# Annotated walk-through: a minibinder on a Bsp-like repeat domain

The target is the GBS Bsp-like repeat-containing protein from *Streptococcus suis*, in a stretch that may be one domain of it.

Target sequence: MLEQDGSLSGIGATSAVLPELKASGKVSAVNVNQGAGSFEVKISDIVAPKGIAKVLVPTWTESGGQDDIVWHEASRQSDGSYLARISKNQHKNELGKYISHVYLLEQDGSLSGIGATSAVLPELKASGKVS

Starting binder, the first incumbent: SFNLQLPDAELEAASARGYSPQEIVILVLMYLQRVDGVLPWRVPPEVVARMVRAARRLKRQGRTMRAAIDEFRRILRELQ

Modelled complex:
């Protein structure tokens, strides 16, 4: 069905519009590391018809009315997926639920929301020292 | 699964009450990227914090997302 009628000649005469592939990807939170207070956002199976320029991961904490959003840039991996490491020290050391949205910036300047995920950075167990 | 791509007219007319303050900031910055060429990832953190506070206020007041767009434009112009 793609390319069914790619000709858009003349003003107003063309009756069909080809389906445009949309920017997309599979978004997940992985590698939650309670000890380090970090997790990663993985973006895979990326469809970027106009070419990938950046993969951006604005992230905030659900708790306490965080007043800022941190825009993380994901890095390309050898298998073509992208990873962004999100660490609590980038977010005032907050614990609890982190919400990440994922945006794909394409080479033509288009910015598309392609998904969202979340992870919980739990409070470390009461560490150790009782004196 | 969260889709933040809305046609501009639908976004402009939407109630701010339908979004968290942080979602308002993201949606409006994406709008301003499309319309004004703002690069959301380059907005300084203290400005983002100001935008979150404004979004929280506009949400409480029941304003539209157009009002948020106008306010964020004003904030960004002040920083030139």
């Amino acid at each position: 069905m793609l390319e069914q009628d790619g000709s858009l000649s003349g003003i107003g005469a063309t009756s069909a519009v080809l389906p445009e592939l949309k920017a997309s990807g599979k978004v997940s939170a992985v590698n939650v590391n309670q000890g380090a207070g970090s997790f990663e956002v993985k973006i895979s199976d990326i469809v970027a018809p106009k070419g990938i320029a950046k993969v951006l991961v604005p992230t905030w904490t659900e708790s306490g009315g965080q007043d800022d959003i941190v825009w993380h840039e994901a890095s390309r991996q050898s298998d073509g997926s992208y990873l962004a490491r999100i660490s609590k020290n980038q977010h005032k050391n907050e614990l609890g639920k982190y919400i990440s949205h994922v945006y794909l910036l394409e080479q033509d300047g288009s910015l598309s929301g392609i998904g969202a995920t979340s992870a919980v950075l739990p409070e470390l167990k009461a560490s150790g020292k009782v004196s | 699964s969260f889709n933040l791509q809305l046609p501009d007219a639908e976004l402009e007319a939407a109630s701010a009450r339908g979004y968290s303050p942080q979602e308002i900031v993201i949606l409006v910055l994406m709008y301003l990227q499309r319309v004004d060429g703002v690069l959301p990832w380059r907005v300084p953190p203290e400005v983002v914090a100001r935008m979150v506070r404004a979004a929280r206020r506009l949400k409480r007041q029941g304003r539209t997302m157009r009002a948020a767009i106008d306010e964020f434009r004003r904030i960004l112009r002040e920083l030139q």

Every structure and every binding effect described here is computed; none has been measured.

## Helix 2 and the loop after it

The first candidate is M30P, in the binder's helix 2. It is worth a look, because it is predicted to impair binding to the target, and by a large margin. In the incumbent, M30 lays a flexible, nonpolar side chain against the target's Y103 and L111. The model places P30 too uncertainly for its contacts to be read. Proline fits poorly in the middle of a helix, because its backbone nitrogen has no hydrogen to give to the helix's own bonding, so the damage probably reaches beyond one side chain. The incumbent stays.

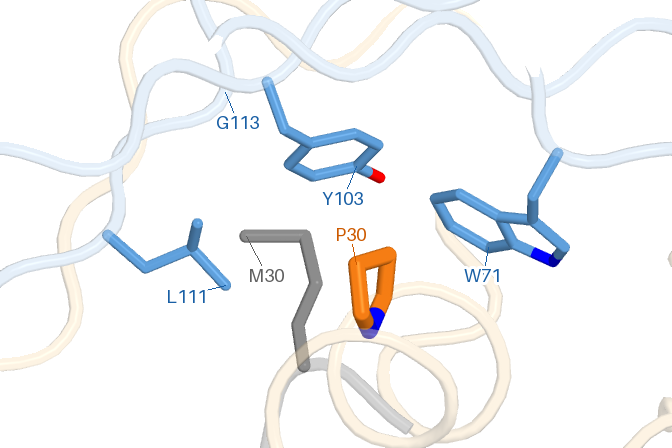
Close-up of M30P near the target's W71, Y103, L111 and G113, with the old side chain in gray, the new one in orange and the target's residues in blue. These views use one predicted model apiece and draw its polar contacts as dashes; only those that persist from model to model count as bonds in the text.

Next comes P45A + R53K, both in helix 3. Incorporating the pair is predicted to reduce affinity greatly. Yet neither residue does much at the interface beforehand: P45 only grazes the target's D68, and R53 only grazes D67. Arginine to lysine even keeps the positive charge. The new side chains have no reliable placement, so the contacts don't explain a fall of this size, and nothing separates one substitution from the other. The incumbent is unchanged.

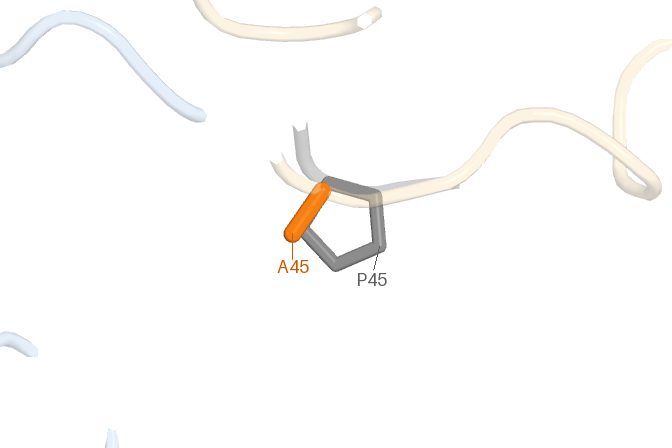
Close-up of P45A, with the variant laid onto the earlier design's pose and no target residue close enough to be drawn.

The candidate P40N changes the loop that follows helix 2. Predicted affinity class for P40N: severely compromised. P40 rests against the target's W71, a broad aromatic surface, and the model finds no dependable position for N40. A likely reason is that asparagine gives up proline's compact, rigid, nonpolar ring. As this is a single substitution, the predicted loss belongs to position 40 alone. The incumbent is kept.

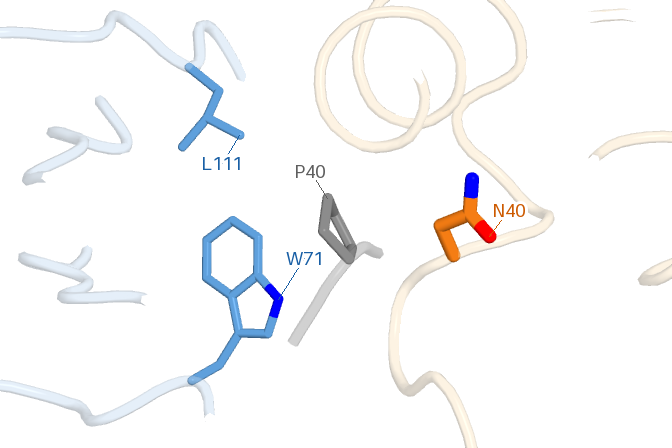
Close-up of P40N near the target's W71 and L111, with the variant laid onto the earlier design's pose.

## The acidic corner at D67 and D68

Q5D + A49R pairs a loop position near the binder's start with one in helix 3. Within the binder, this double change is predicted to increase affinity for the target. Q5 touches the target's S112, and D5 loses that contact. A49 packs against D67 and shares a backbone-to-backbone hydrogen bond with it. R49 gives up that bond but packs on both D67 and D68 and forms a salt bridge with D68. It also sits near the target's K92, which has the same charge. The gain plausibly comes from placing a positive side chain beside two acids, though the pair was never split. Both substitutions carry forward, making a new incumbent.

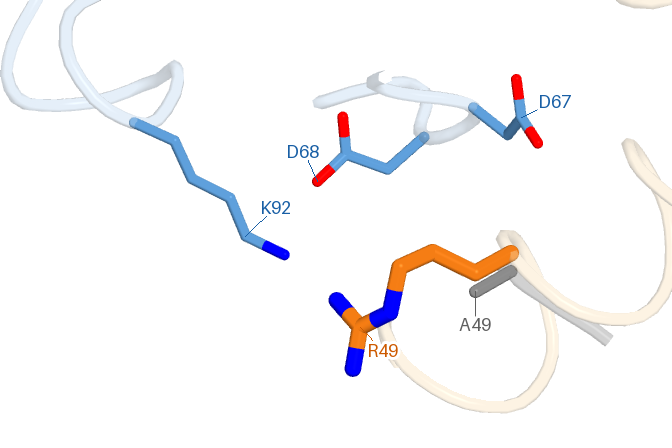
Close-up of A49R near the target's D67, D68 and K92.

## Positions 22, 30 and 33 on helix 2

Q22N + Q33M is worth a look, because it is predicted to impair binding to the target badly. Both residues sit on helix 2. N22 still packs on the target's W60 and I69, just as Q22 does. At position 33 more changes: the side chain of Q33 hydrogen-bonds to the backbone of G109 and packs on L111, whereas M33 packs on L105 and L111 without the hydrogen bond. Nearby, M30 gains W71, while P40 loses L111, W41 loses W71 and R49 loses D68. Methionine cannot replace glutamine's polar bond, which may be part of the cost, but the two substitutions are not separated. The incumbent holds.

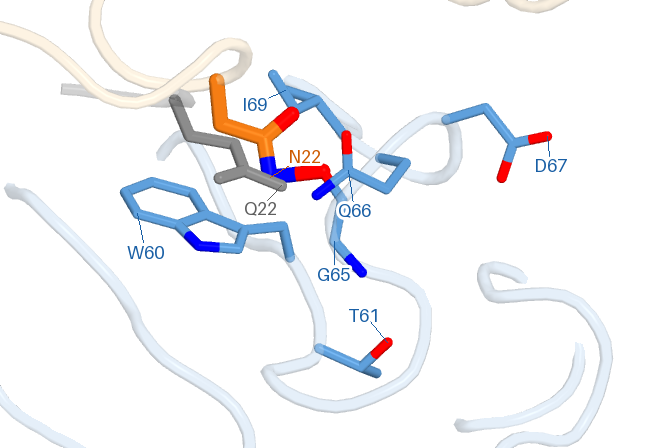
Close-up of Q22N near the target's W60, T61, G65, Q66, D67 and I69.

Position 22 returns by itself in Q22A. Incorporating this substitution is predicted to boost affinity. A22 keeps the packing on W60 and I69, adds contact with the target's Q66, and forms a hydrogen bond to Q66 through its own backbone. The binder's S20 also hydrogen-bonds to Q66, and L4 reaches G115. In exchange, R49 no longer packs on D68, and V52 moves from I69 to Q66. One plausible reason for the gain is that alanine puts no polar side-chain group against the largely nonpolar surface of W60 and I69. Q22A joins the incumbent.

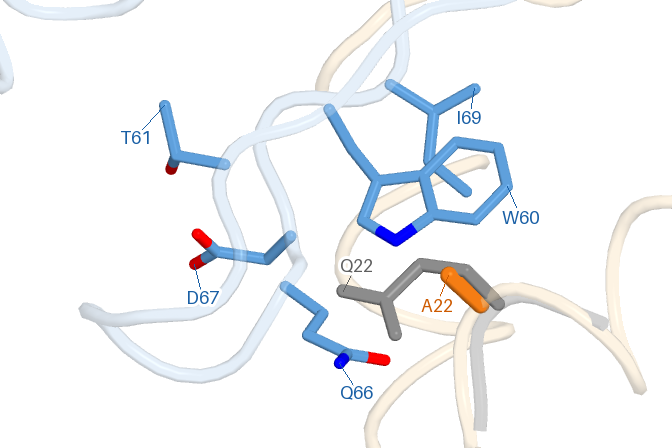
Close-up of Q22A near the target's W60, T61, Q66, D67 and I69.

P21R + M30Q + V52A spans helices 2 and 3. Predicted affinity class for the trio: heavily compromised. Beforehand, P21 just brushes the target's Q66, M30 packs on Y103 and L111, and V52 packs on Q66 and D67. None of the three replacements has a trustworthy placement. M30Q sets a polar amide where a nonpolar chain had met Y103 and L111, a plausible source of trouble, but the other two changes could contribute as well. The incumbent goes on without them.

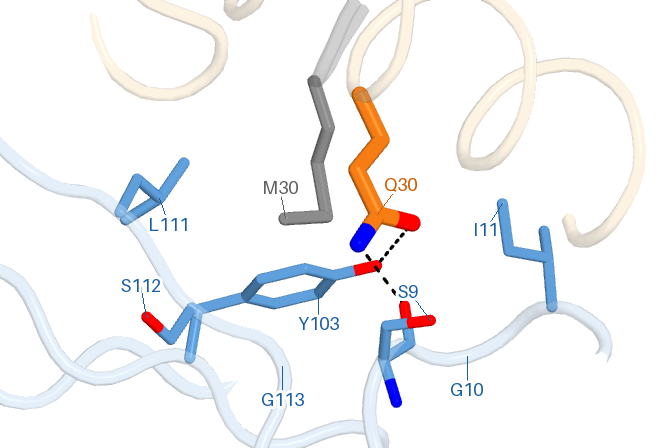
Close-up of M30Q near the target's S9, G10, I11, Y103, L111, S112 and G113.

## P40 and W41 against the target's W71

In Q33V + W41K, one substitution is on helix 2 and the other in the loop after it. Within the binder, the pair is predicted to decrease affinity for the target sharply. Q33 holds the backbone of G109 with its side chain and packs on L111. W41 covers a wide patch made of the target's K54, L56, W71 and L105. The modelled variant gives no firm contacts at either position. Lysine lacks tryptophan's aromatic surface and brings a positive charge toward K54, while valine cannot form glutamine's hydrogen bond. Either loss could matter, and the candidate can't rank them. The incumbent remains.

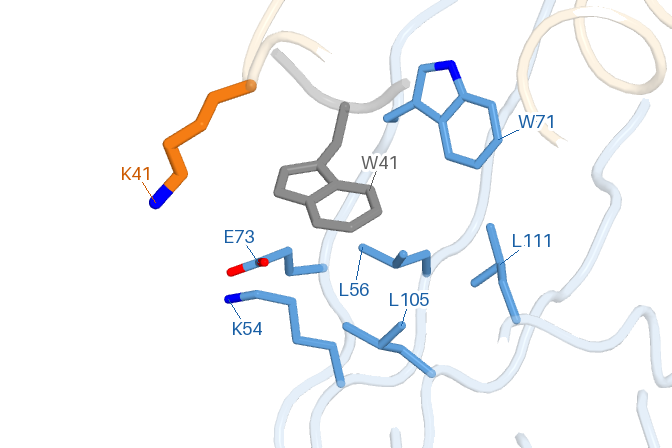
Close-up of W41K near the target's K54, L56, W71, E73, L105 and L111, with the variant laid onto the earlier design's pose.

P40Y puts an aromatic side chain in the same loop, facing W71. It is worth a look, because it is predicted to impair binding to the target, again by a large margin. On paper, tyrosine might seem a natural partner for tryptophan, but the model gives Y40 no settled position. Aromatic character alone evidently doesn't replace proline in the prediction. Tyrosine is much larger and lacks proline's backbone-locking ring, which may be what counts here. The incumbent keeps P40.

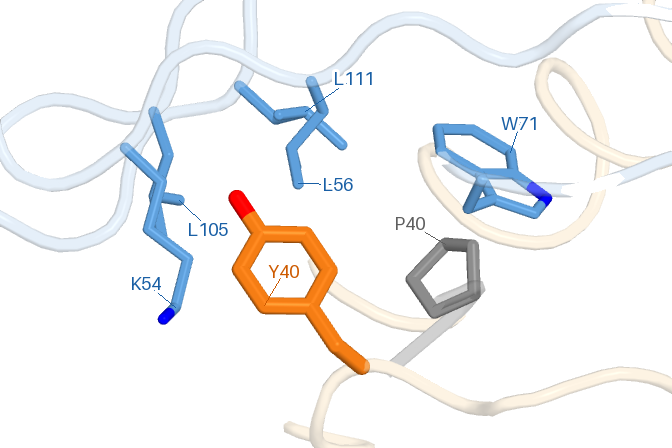
Close-up of P40Y near the target's K54, L56, W71, L105 and L111, with the variant laid onto the earlier design's pose.

## The W60 and Q66 side

E23Q sits on helix 2 and removes a negative charge. Incorporating it is not predicted to alter affinity. E23 makes only glancing contact with the target's W60 and H101, and Q23 makes no lasting contact. Elsewhere, L4 loses H101 and G115. With so little resting on E23, there is probably little for this substitution to disturb. With no predicted gain, it is not carried forward.

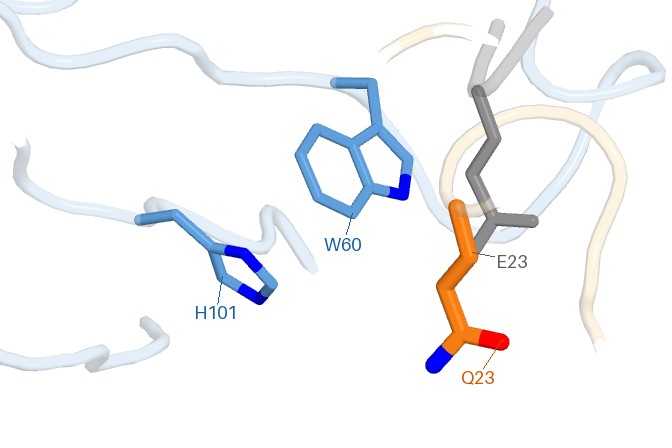
Close-up of E23Q near the target's W60 and H101.

R17E + A22H + R49G touches a loop, helix 2 and helix 3. Predicted affinity class for the trio: unaltered. Position 17 has no steady contact before or after. H22 still packs on W60 and I69, and its side chain now hydrogen-bonds to the backbone of Q66, where A22 had used its own backbone. G49 barely meets D67, on which R49 packs. Around them, R53 forms a salt bridge with D67, R56 hydrogen-bonds to the backbone of Q66, and V52 trades Q66 for I69, while S20 loses its bond to Q66. R53's new charge pairing may offset the loss of R49, though gains and losses among three changes can also cancel. The incumbent stands.

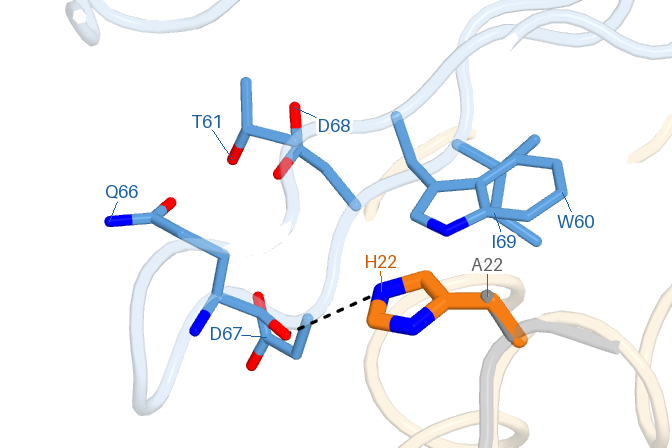
Close-up of A22H near the target's W60, T61, Q66, D67, D68 and I69.

## Several contact regions at once

Q33F + P40F + V52N alters helix 2, the loop after it and helix 3 together. Within the binder, this trio is predicted to decrease affinity for the target by a large margin. The binder's modelled pose shifts, and none of the three new residues keeps a steady contact. Gone are Q33's bond to the backbone of G109 and its packing on L111, P40's contact with W71, and V52's with Q66 and D67. L4 also loses H101, G113 and G115. Phenylalanine can't supply Q33's hydrogen bond, and asparagine is more polar than valine, but the shift can't be pinned on any one substitution. The incumbent is retained.

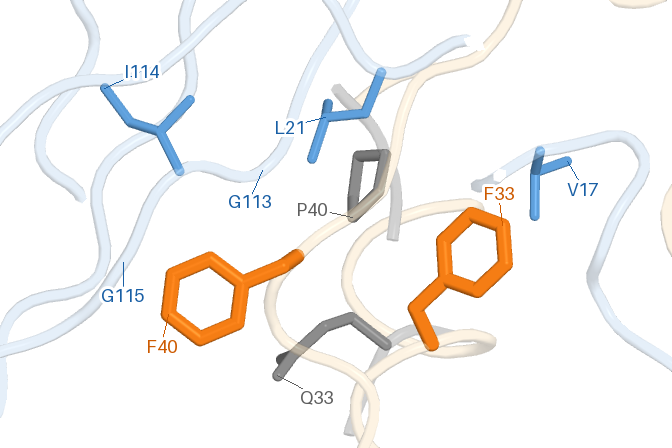
Close-up of P40F and Q33F near the target's V17, L21, G113, I114 and G115, with the old binder laid onto the new pose.

L4W + W41Q changes two loop residues. The pair is worth a look, because it is predicted to impair binding to the target severely. W4 touches the same target residues as L4: H101, Y103, G113 and G115. Q41, by contrast, only skims L56 and L105, where W41 had packed on K54, L56, W71 and L105. A22 also loses its contacts with Q66, backbone hydrogen bond included, and S20 loses its bond there, while V52 gains I69. The smaller, polar glutamine covers far less nonpolar surface, which makes W41Q the likelier source of the loss without proving it. The incumbent survives intact.

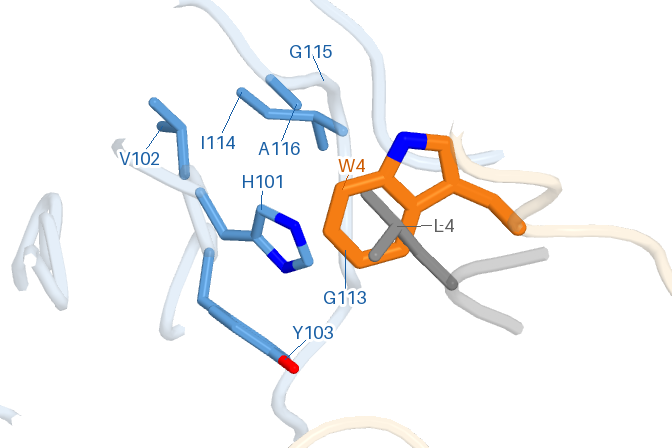
Close-up of L4W near the target's H101, V102, Y103, G113, I114, G115 and A116.

P40T + R49Q joins the loop after helix 2 to the acidic corner. Incorporating both is predicted to reduce affinity greatly. P40 packs on W71 and R49 on D67; neither T40 nor Q49 is placed clearly enough to compare. Threonine lacks proline's rigid ring, and glutamine lacks arginine's charge. R49G was tolerated in earlier company, which points suspicion toward position 40, but only as an inference. The incumbent is untouched.

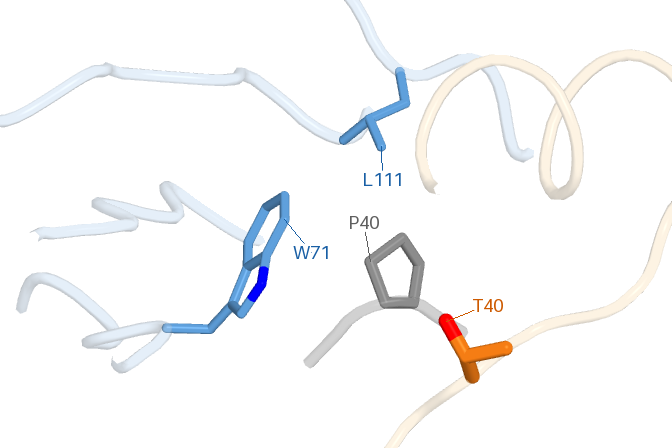
Close-up of P40T near the target's W71 and L111, with the variant laid onto the earlier design's pose.

## Helix 3 over I69 and W71

A16V + V48M + L79A combines a loop residue, one on helix 3 and one on helix 4. Predicted affinity class for the trio: improved. Positions 16 and 79 make no steady contact with the target in either version. V48 packs on I69, while M48 packs on both I69 and W71. V52 also regains I69, and L4 loses H101. Methionine's longer nonpolar side chain offers a sensible reason for the gain, although effects of A16V and L79A within the binder can't be excluded. All three enter the new incumbent.

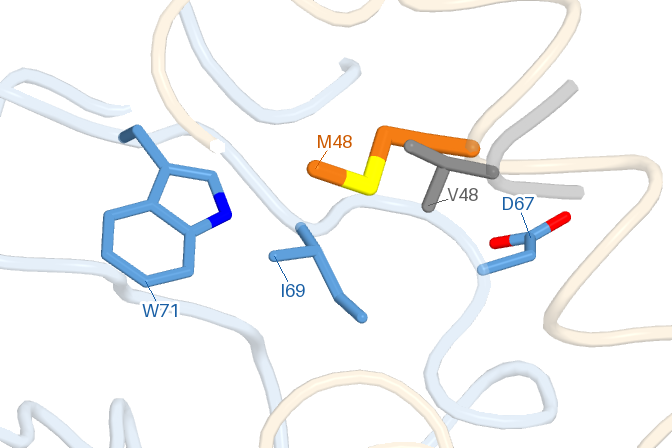
Close-up of V48M near the target's D67, I69 and W71.

M48F then tests the same helix 3 position alone. Within the binder, it is predicted to decrease affinity for the target by a wide margin. F48 still packs on I69 and W71, so the direct contacts look preserved. R56 gains packing on G65, and V52 loses I69. That one lost contact hardly accounts for so large a drop. Phenylalanine's stiffer, bulkier ring may fit less well than methionine's flexible chain, but the contacts don't settle it. M48 stays in the incumbent.

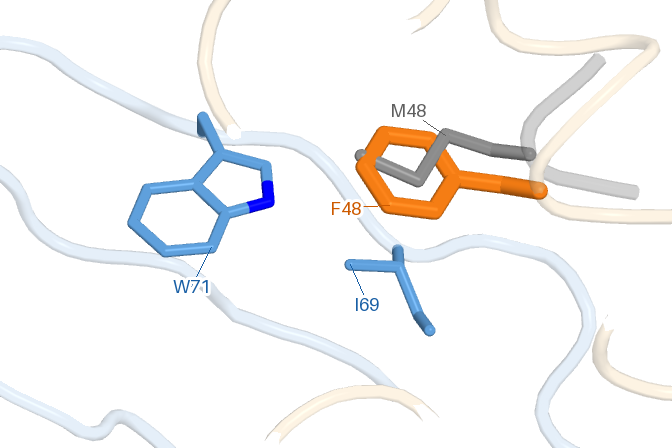
Close-up of M48F near the target's I69 and W71.

## Helix 1 and other outlying positions

A13G + Q61E pairs helix 1 with helix 3. The candidate is worth a look, because it isn't predicted to move binding to the target. Neither position has a steady target contact before or after, even though Q61E adds a negative charge. F2 gains packing on Y103, with no predicted benefit. Distance from the interface is the simplest explanation. The incumbent does not change.

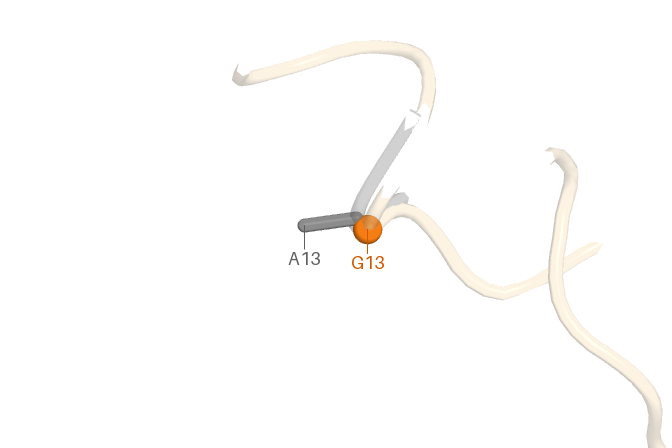
Close-up of A13G in the candidate with Q61E, with no target residue close enough to be drawn.

A13G + R42E keeps the helix 1 substitution and reverses a charge in the loop after helix 2. Incorporating the pair is not predicted to alter affinity. R42 has no steady target contact, and neither does E42, so the reversed charge probably has no close partner to attract or repel. The incumbent stays as it was.

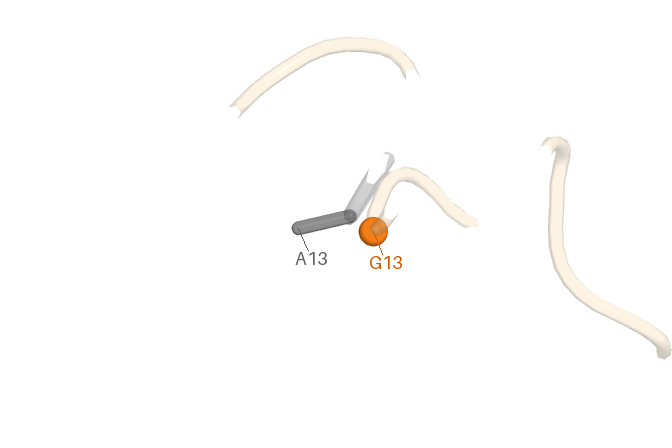
Close-up of A13G in the candidate with R42E, with no target residue close enough to be drawn.

## The assembled interface

The overall best is the incumbent formed by A16V + V48M + L79A, which also carries Q5D, A49R and Q22A. It is predicted to bind far better than the starting design.

Best design: SFNLDLPDAELEAASVRGYSPAEIVILVLMYLQRVDGVLPWRVPPEVMRRMVRAARRLKRQGRTMRAAIDEFRRILREAQ

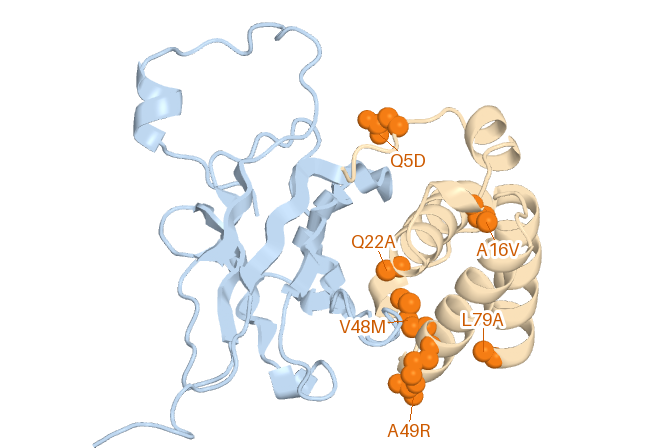
The whole final complex, with the target in pale blue, the binder in pale orange and the side chains that differ from the start shown as orange spheres.

## What this target wants from a binder

The predictions favor a mostly nonpolar surface with a few well-placed polar contacts. On helix 2, a small residue suits position 22: alanine helps on its own beside W60, Q66 and I69, and histidine is tolerated in company. V25 and I26 supply nonpolar packing on I69 and its neighbors, but neither was varied. Position 30 favors methionine against Y103 and L111; proline fails alone, and glutamine fails only in a group. Position 33 favors glutamine, whose side chain holds the backbone of G109. Methionine, valine and phenylalanine all accompany large predicted losses there, though never alone.

In the loop after helix 2, proline at position 40 is the clearest preference. Asparagine and tyrosine each fail alone, and phenylalanine and threonine fail in combinations. Next to it, W41 offers the broad aromatic surface that spans K54, L56, W71 and L105; lysine and glutamine both appear in much weaker candidates, again with other changes.

On helix 3, position 48 favors a flexible nonpolar chain: methionine arrives with a gain, and phenylalanine alone undoes it. Arginine at 49 suits the acidic corner, but its share of the gain is unproven, and glycine is tolerated in one combination. V52 adds nonpolar contact, with its replacements tested only in groups.

What the predictions advise against is disturbing P40, breaking helix 2 with proline, or trading W41's broad surface for a smaller polar chain. They also warn that preserved contacts don't guarantee preserved affinity, as M48F shows, and that residues barely touching the target can't be assumed free to change, as P45A + R53K shows.